User: Which surface of the target does this nanobody cover? The target is a type 1 fimbrial protein from Dyella.

Target: MGTHMNSEMTGPDTFTSATGFSISLNDCPAGMDSIQYQIDPVTSVVNSANSVVALDGSSTATGVGIQLLDNKGTAALPLSTPITFHGYNQNVGGNYSIPLKARYYQTGDRVGAGKANTSVTFTMAYD

Starting nanobody: QVQLVESGGGSVQAGGSLRLSCAASGSISSFNMIGWYRQAPGKQRELVAAIFLLGGTNYADFVKGRFTISRDNAKNTVYLQMNSLKPEDTAVYYCKATSNRVPIGGDEPDYWGQGTQVTVSS

Expert: It covers mainly two target strands, F21 to S24 and S119 to Y126, and the loop carrying target D27 and P29. CDR3 pairs backbone to backbone with the second strand through binder N100, V102 and I104, while CDR2 and the framework meet the loop. Numbering is sequential along each chain, and residues are the binder's unless marked as target. All structures and outcomes here are computed, not measured.

User: True or false: N100Y+E108V and the starting design are predicted to bind about equally.

Expert: False; predicted binding is far worse. N100 lay against target T121 and E108 against target I23, but the variant cannot be placed reliably, so neither change can be singled out.

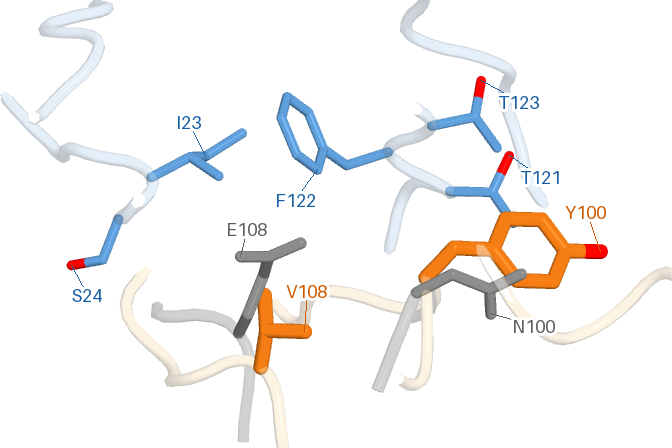
N100Y+E108V near target I23 and T121, with old side chains gray, new ones orange and target residues blue. Dashes in these pictures mark polar contacts in a single prediction; the text goes by what most predictions agree on, which may be fewer bonds.

User: What is the expected effect of M33I+G106V?

Expert: It is expected to weaken binding greatly. M33 only grazed target N26 and D27, and G106 had no lasting contact. No dependable complex emerges, which those sparse contacts do not explain.

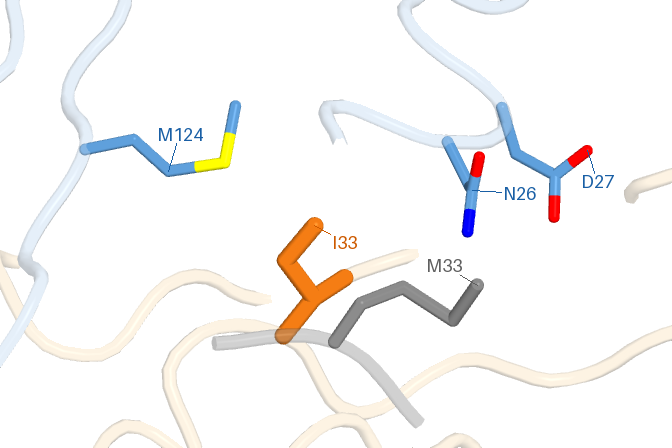
M33I beside target N26, D27 and M124.

User: How should P103S+G106L rank against the starting design?

Expert: Far below it in predicted binding, with no settled position on the target. P103 only brushed target T118 and S119. Proline restricts a backbone and glycine allows unusual turns, so either replacement might reshape CDR3.

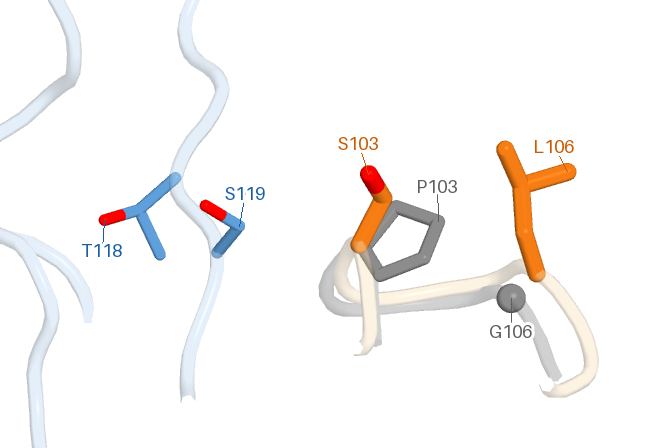
P103S+G106L with target T118 and S119.

User: Is R101K+D110N predicted to bind about as well as the start?

Expert: Yes, about equally. Lysine, also long and positive, rests on target V42 and S119 as arginine did. N110 loses a faint contact with target N26, and L54 gains one with target M124. Neither change is kept.

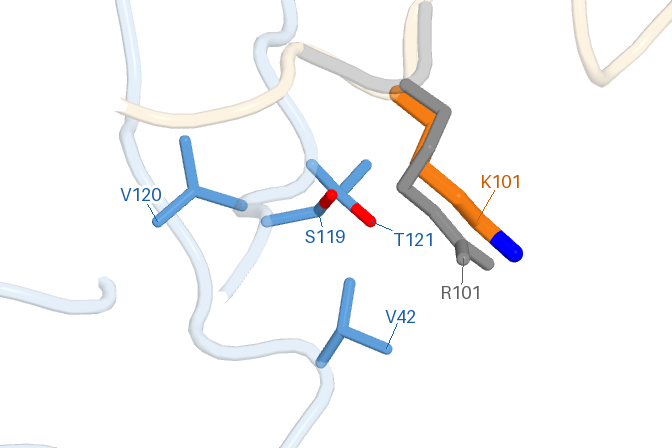
R101K beside target V42 and S119.

User: What should N100Y+I104W do to binding?

Expert: It is expected to diminish it sharply. Besides N100's contact with target T121, this disturbs I104, which nestled among target F21, L68, T118 and V120. Tryptophan may be too large there, but the variant's placement is uncertain and N100Y could be responsible.

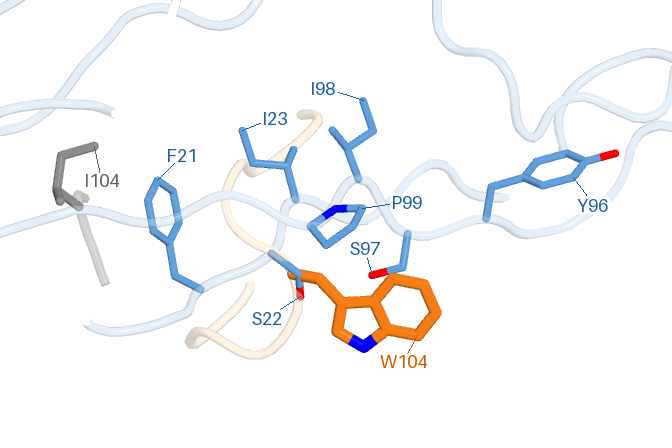
I104W, overlaid on the earlier design's pose, near target F21, I23 and I98.

User: Where does V102Y+G106L rank?

Expert: Far below the start in predicted binding. V102 sat against target I23 and paired with the backbone of target V120. The variant finds no reliable fit; tyrosine might crowd that pairing, or leucine might distort the loop.

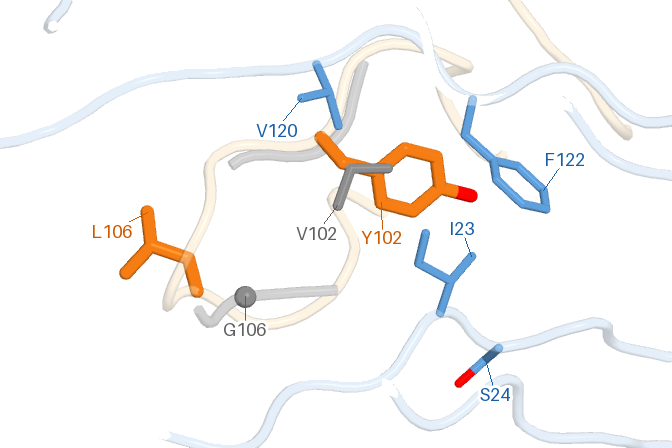
V102Y+G106L with target I23, V120 and F122.

User: True or false: G55D+G105F leaves predicted binding about the same.

Expert: True. G105 skimmed target F21, whereas phenylalanine reaches target T19, I66, A102 and Y104. D55 loses glycine's light touch on target Y126. The added packing brings no net benefit in this pair, so the starting design stays.

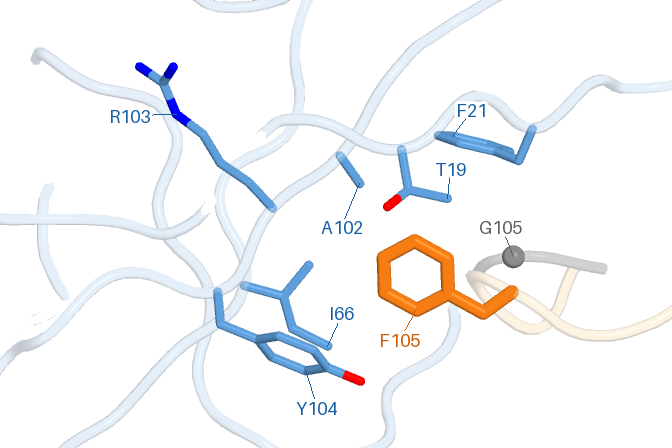
G105F among target T19, I66, A102 and Y104.

User: What is expected from K96H+G106M?

Expert: Much weaker predicted binding. K96 made only glancing contact with target N26, and G106 nothing steady. The variant has no trustworthy placement, and the contacts do not say why.

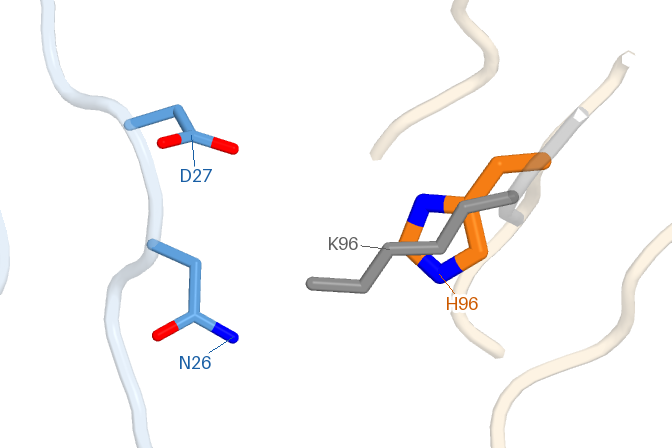
K96H beside target N26 and D27.

User: How does N100I+G106W rank?

Expert: Far below the start, with no convincing complex predicted. Isoleucine removes the polar amide beside target T121. Every design with a large or branched hydrophobic residue at 106 has also fared badly, suggesting the loop tolerates them poorly, although each carried a second change.

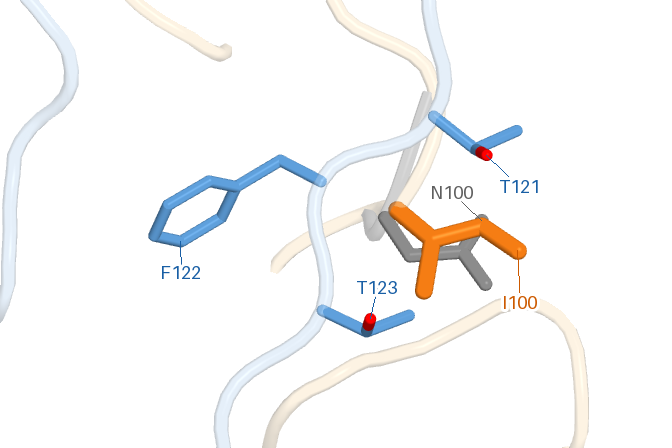
N100I beside target T121, F122 and T123.

User: True or false: N100Q+E108I is modelled to bind about as well as the start.

Expert: False; it is predicted to bind better. Glutamine keeps the packing on target T121 and the backbone bond to target F122, and its longer side chain hydrogen bonds to target T123. I108 touches target F122 as well as target I23, plausibly suiting that hydrophobic patch better than charged glutamate. V102 also gains target F122, and N32 bonds to the backbone of target M124. Both changes carry forward in the best design so far.

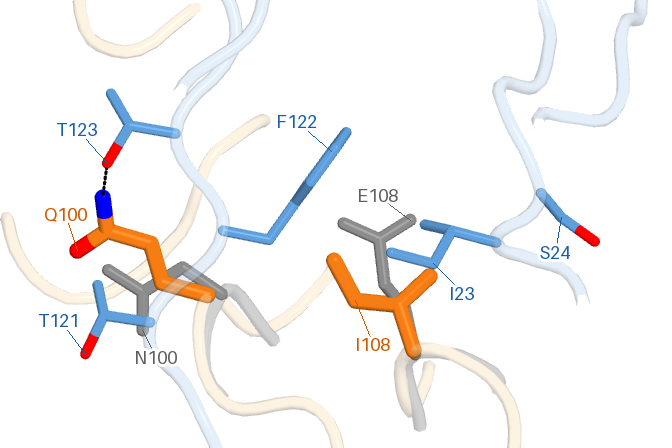
N100Q+E108I with target I23, F122 and T123.

User: What is the expected effect of adding P103S+I108G?

Expert: A large loss of predicted binding. S103 grazes the target much as proline did, but glycine gives up the packing on target I23 and F122. The bonds from Q100 to target T123 and N32 to target M124 also go, as does N58's packing on target P29, suggesting a wider loosening.

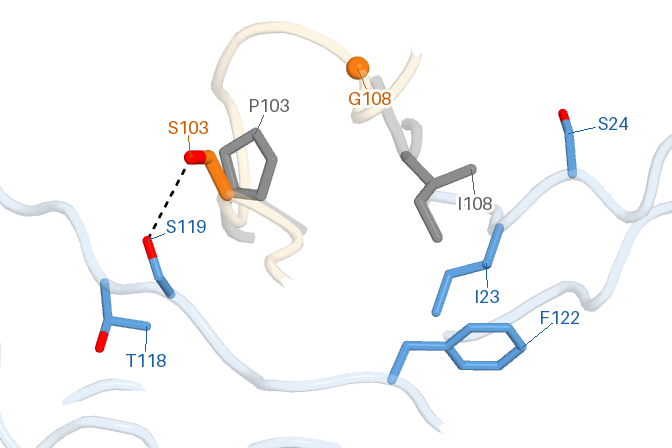
P103S+I108G with target I23, S119 and F122.

User: How should P103T+I108T rank against the best design so far?

Expert: Below it in predicted binding. T103 gains a hydrogen bond to target S119, but the smaller, more polar T108 leaves the hydrophobic patch. V102 loses target F122, and D107 loses its hydrogen bonding to target S24. The new bond apparently does not compensate.

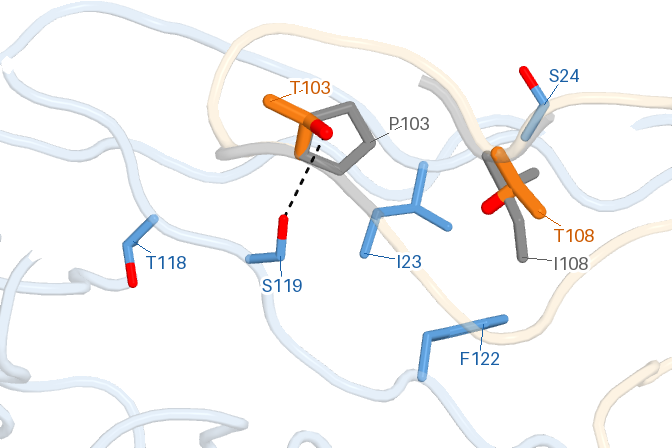
P103T+I108T with target I23, S24, S119 and F122.

User: Is K96Q+G105I predicted to match the best design so far?

Expert: No, it is expected to bind far worse. K96 lightly touched target N26 and D27, and G105 target F21; the variant cannot be positioned with confidence. Bulk at 105 alone is an unlikely cause, since phenylalanine was tolerated. Isoleucine's branching or the loss of lysine may matter.

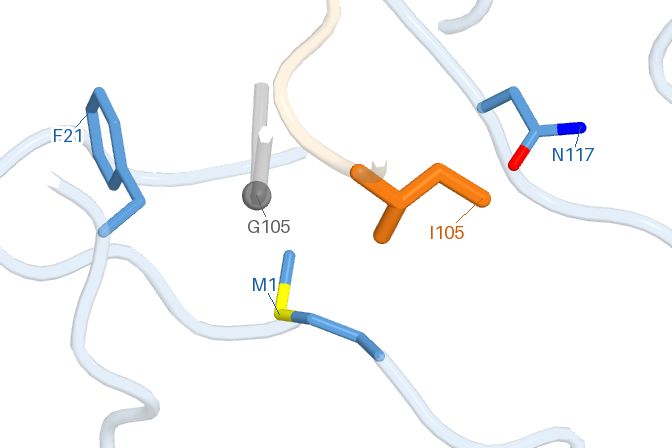
G105I near target M1, F21 and N117.

User: What should R101N+I108T do?

Expert: It is expected to have little effect. N101 trades packing on target V42 and S119 for a hydrogen bond to that serine. T108 trades hydrophobic packing for a bond to the backbone of target S24, while V102 and D107 suffer the same losses as with P103T+I108T. The new bonds may offset this, or replacing P103 may have been the earlier problem. Neither change is kept.

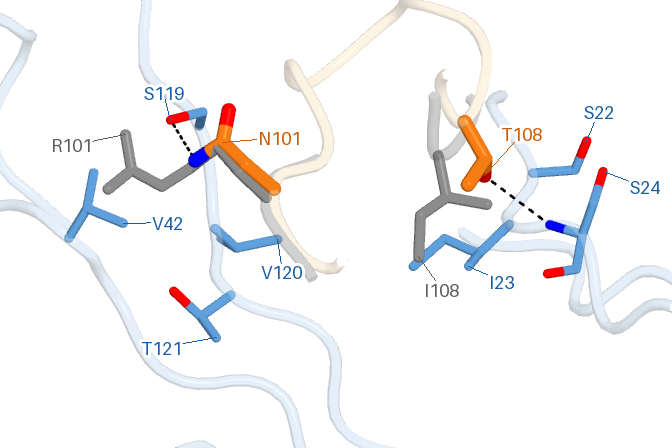
R101N+I108T with target I23, S24, V42 and S119.

User: Where does F52Y+G56P rank?

Expert: Above the best design so far in predicted binding. In CDR2, tyrosine keeps the ring against target P29 and Y126 and adds a hydrogen bond to the backbone of target D27. Proline meets target Y126, where glycine had no stable contact, and may also stiffen the loop. Both changes are kept.

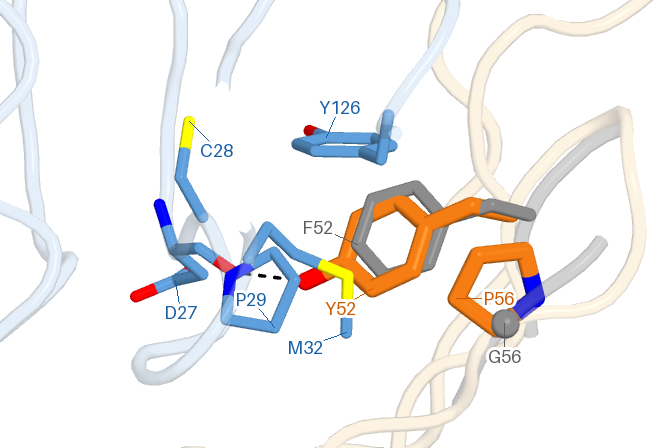
F52Y+G56P with target D27, P29 and Y126.

User: True or false: Y52F+Q100S is predicted to bind about as well as that design.

Expert: False; predicted binding is worse. F52 still packs but lacks the hydroxyl for bonding to target D27. Serine keeps the backbone pairing with target F122 but seems too short to reach target T121 and T123. Either loss could account for the drop.

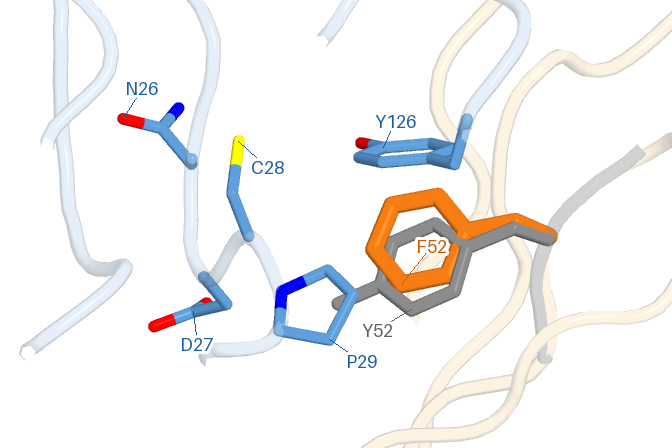
Y52F beside target D27, P29 and Y126.

User: What is the expected effect of T98I+G106S?

Expert: It is expected to enhance binding, though the local contacts do not explain why. Position 98 in CDR3 has no persistent target contact before or after, and S106 brushes target F21 and S22 as glycine did. Farther away, L54 gains a backbone bond with target Y126 and P56 reaches target M32, so the effect may be indirect. Both changes are kept.

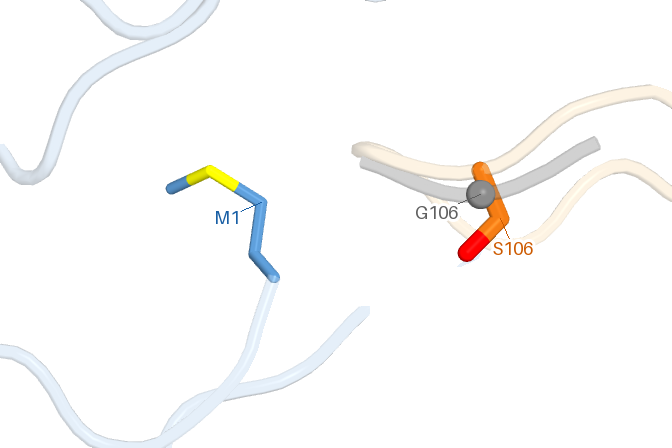
G106S with target M1.

User: Which design is best overall?

Expert: The one carrying F52Y+G56P+T98I+N100Q+G106S+E108I. It is predicted to bind far better than the start, with a confidently modelled interface.

Final nanobody: QVQLVESGGGSVQAGGSLRLSCAASGSISSFNMIGWYRQAPGKQRELVAAIYLLGPTNYADFVKGRFTISRDNAKNTVYLQMNSLKPEDTAVYYCKAISQRVPIGSDIPDYWGQGTQVTVSS

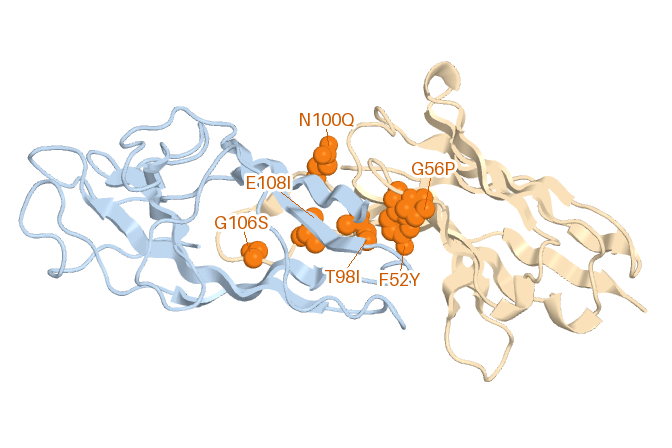
The whole final complex, with the target pale blue, the binder pale orange and side chains that differ from the start as orange spheres.

User: What does this target want from a binder?

Expert: The predictions favor a CDR3 whose backbone pairs with target T118, V120 and F122. Along it, they favor glutamine at 100, long and polar enough to reach target T123, and aliphatic V102, I104 and I108 over the hydrophobic surface around target F21, I23 and F122. D107 bonds to target S24, while position 101 accepts arginine, lysine or asparagine.

At the other end, they favor Y52 and P56 against target P29 and Y126, with Y37, Y52 and N58 hydrogen bonding to target D27. N32 and L54 hold the backbone of the target's last strand. I98 and a small S106 are favored together.

The predictions argue against large or branched hydrophobic residues at 106, aromatics at 100, 102 or 104, glycine at 108, and replacing K96 or P103. Because the changes came in pairs, these preferences for single positions remain inferences.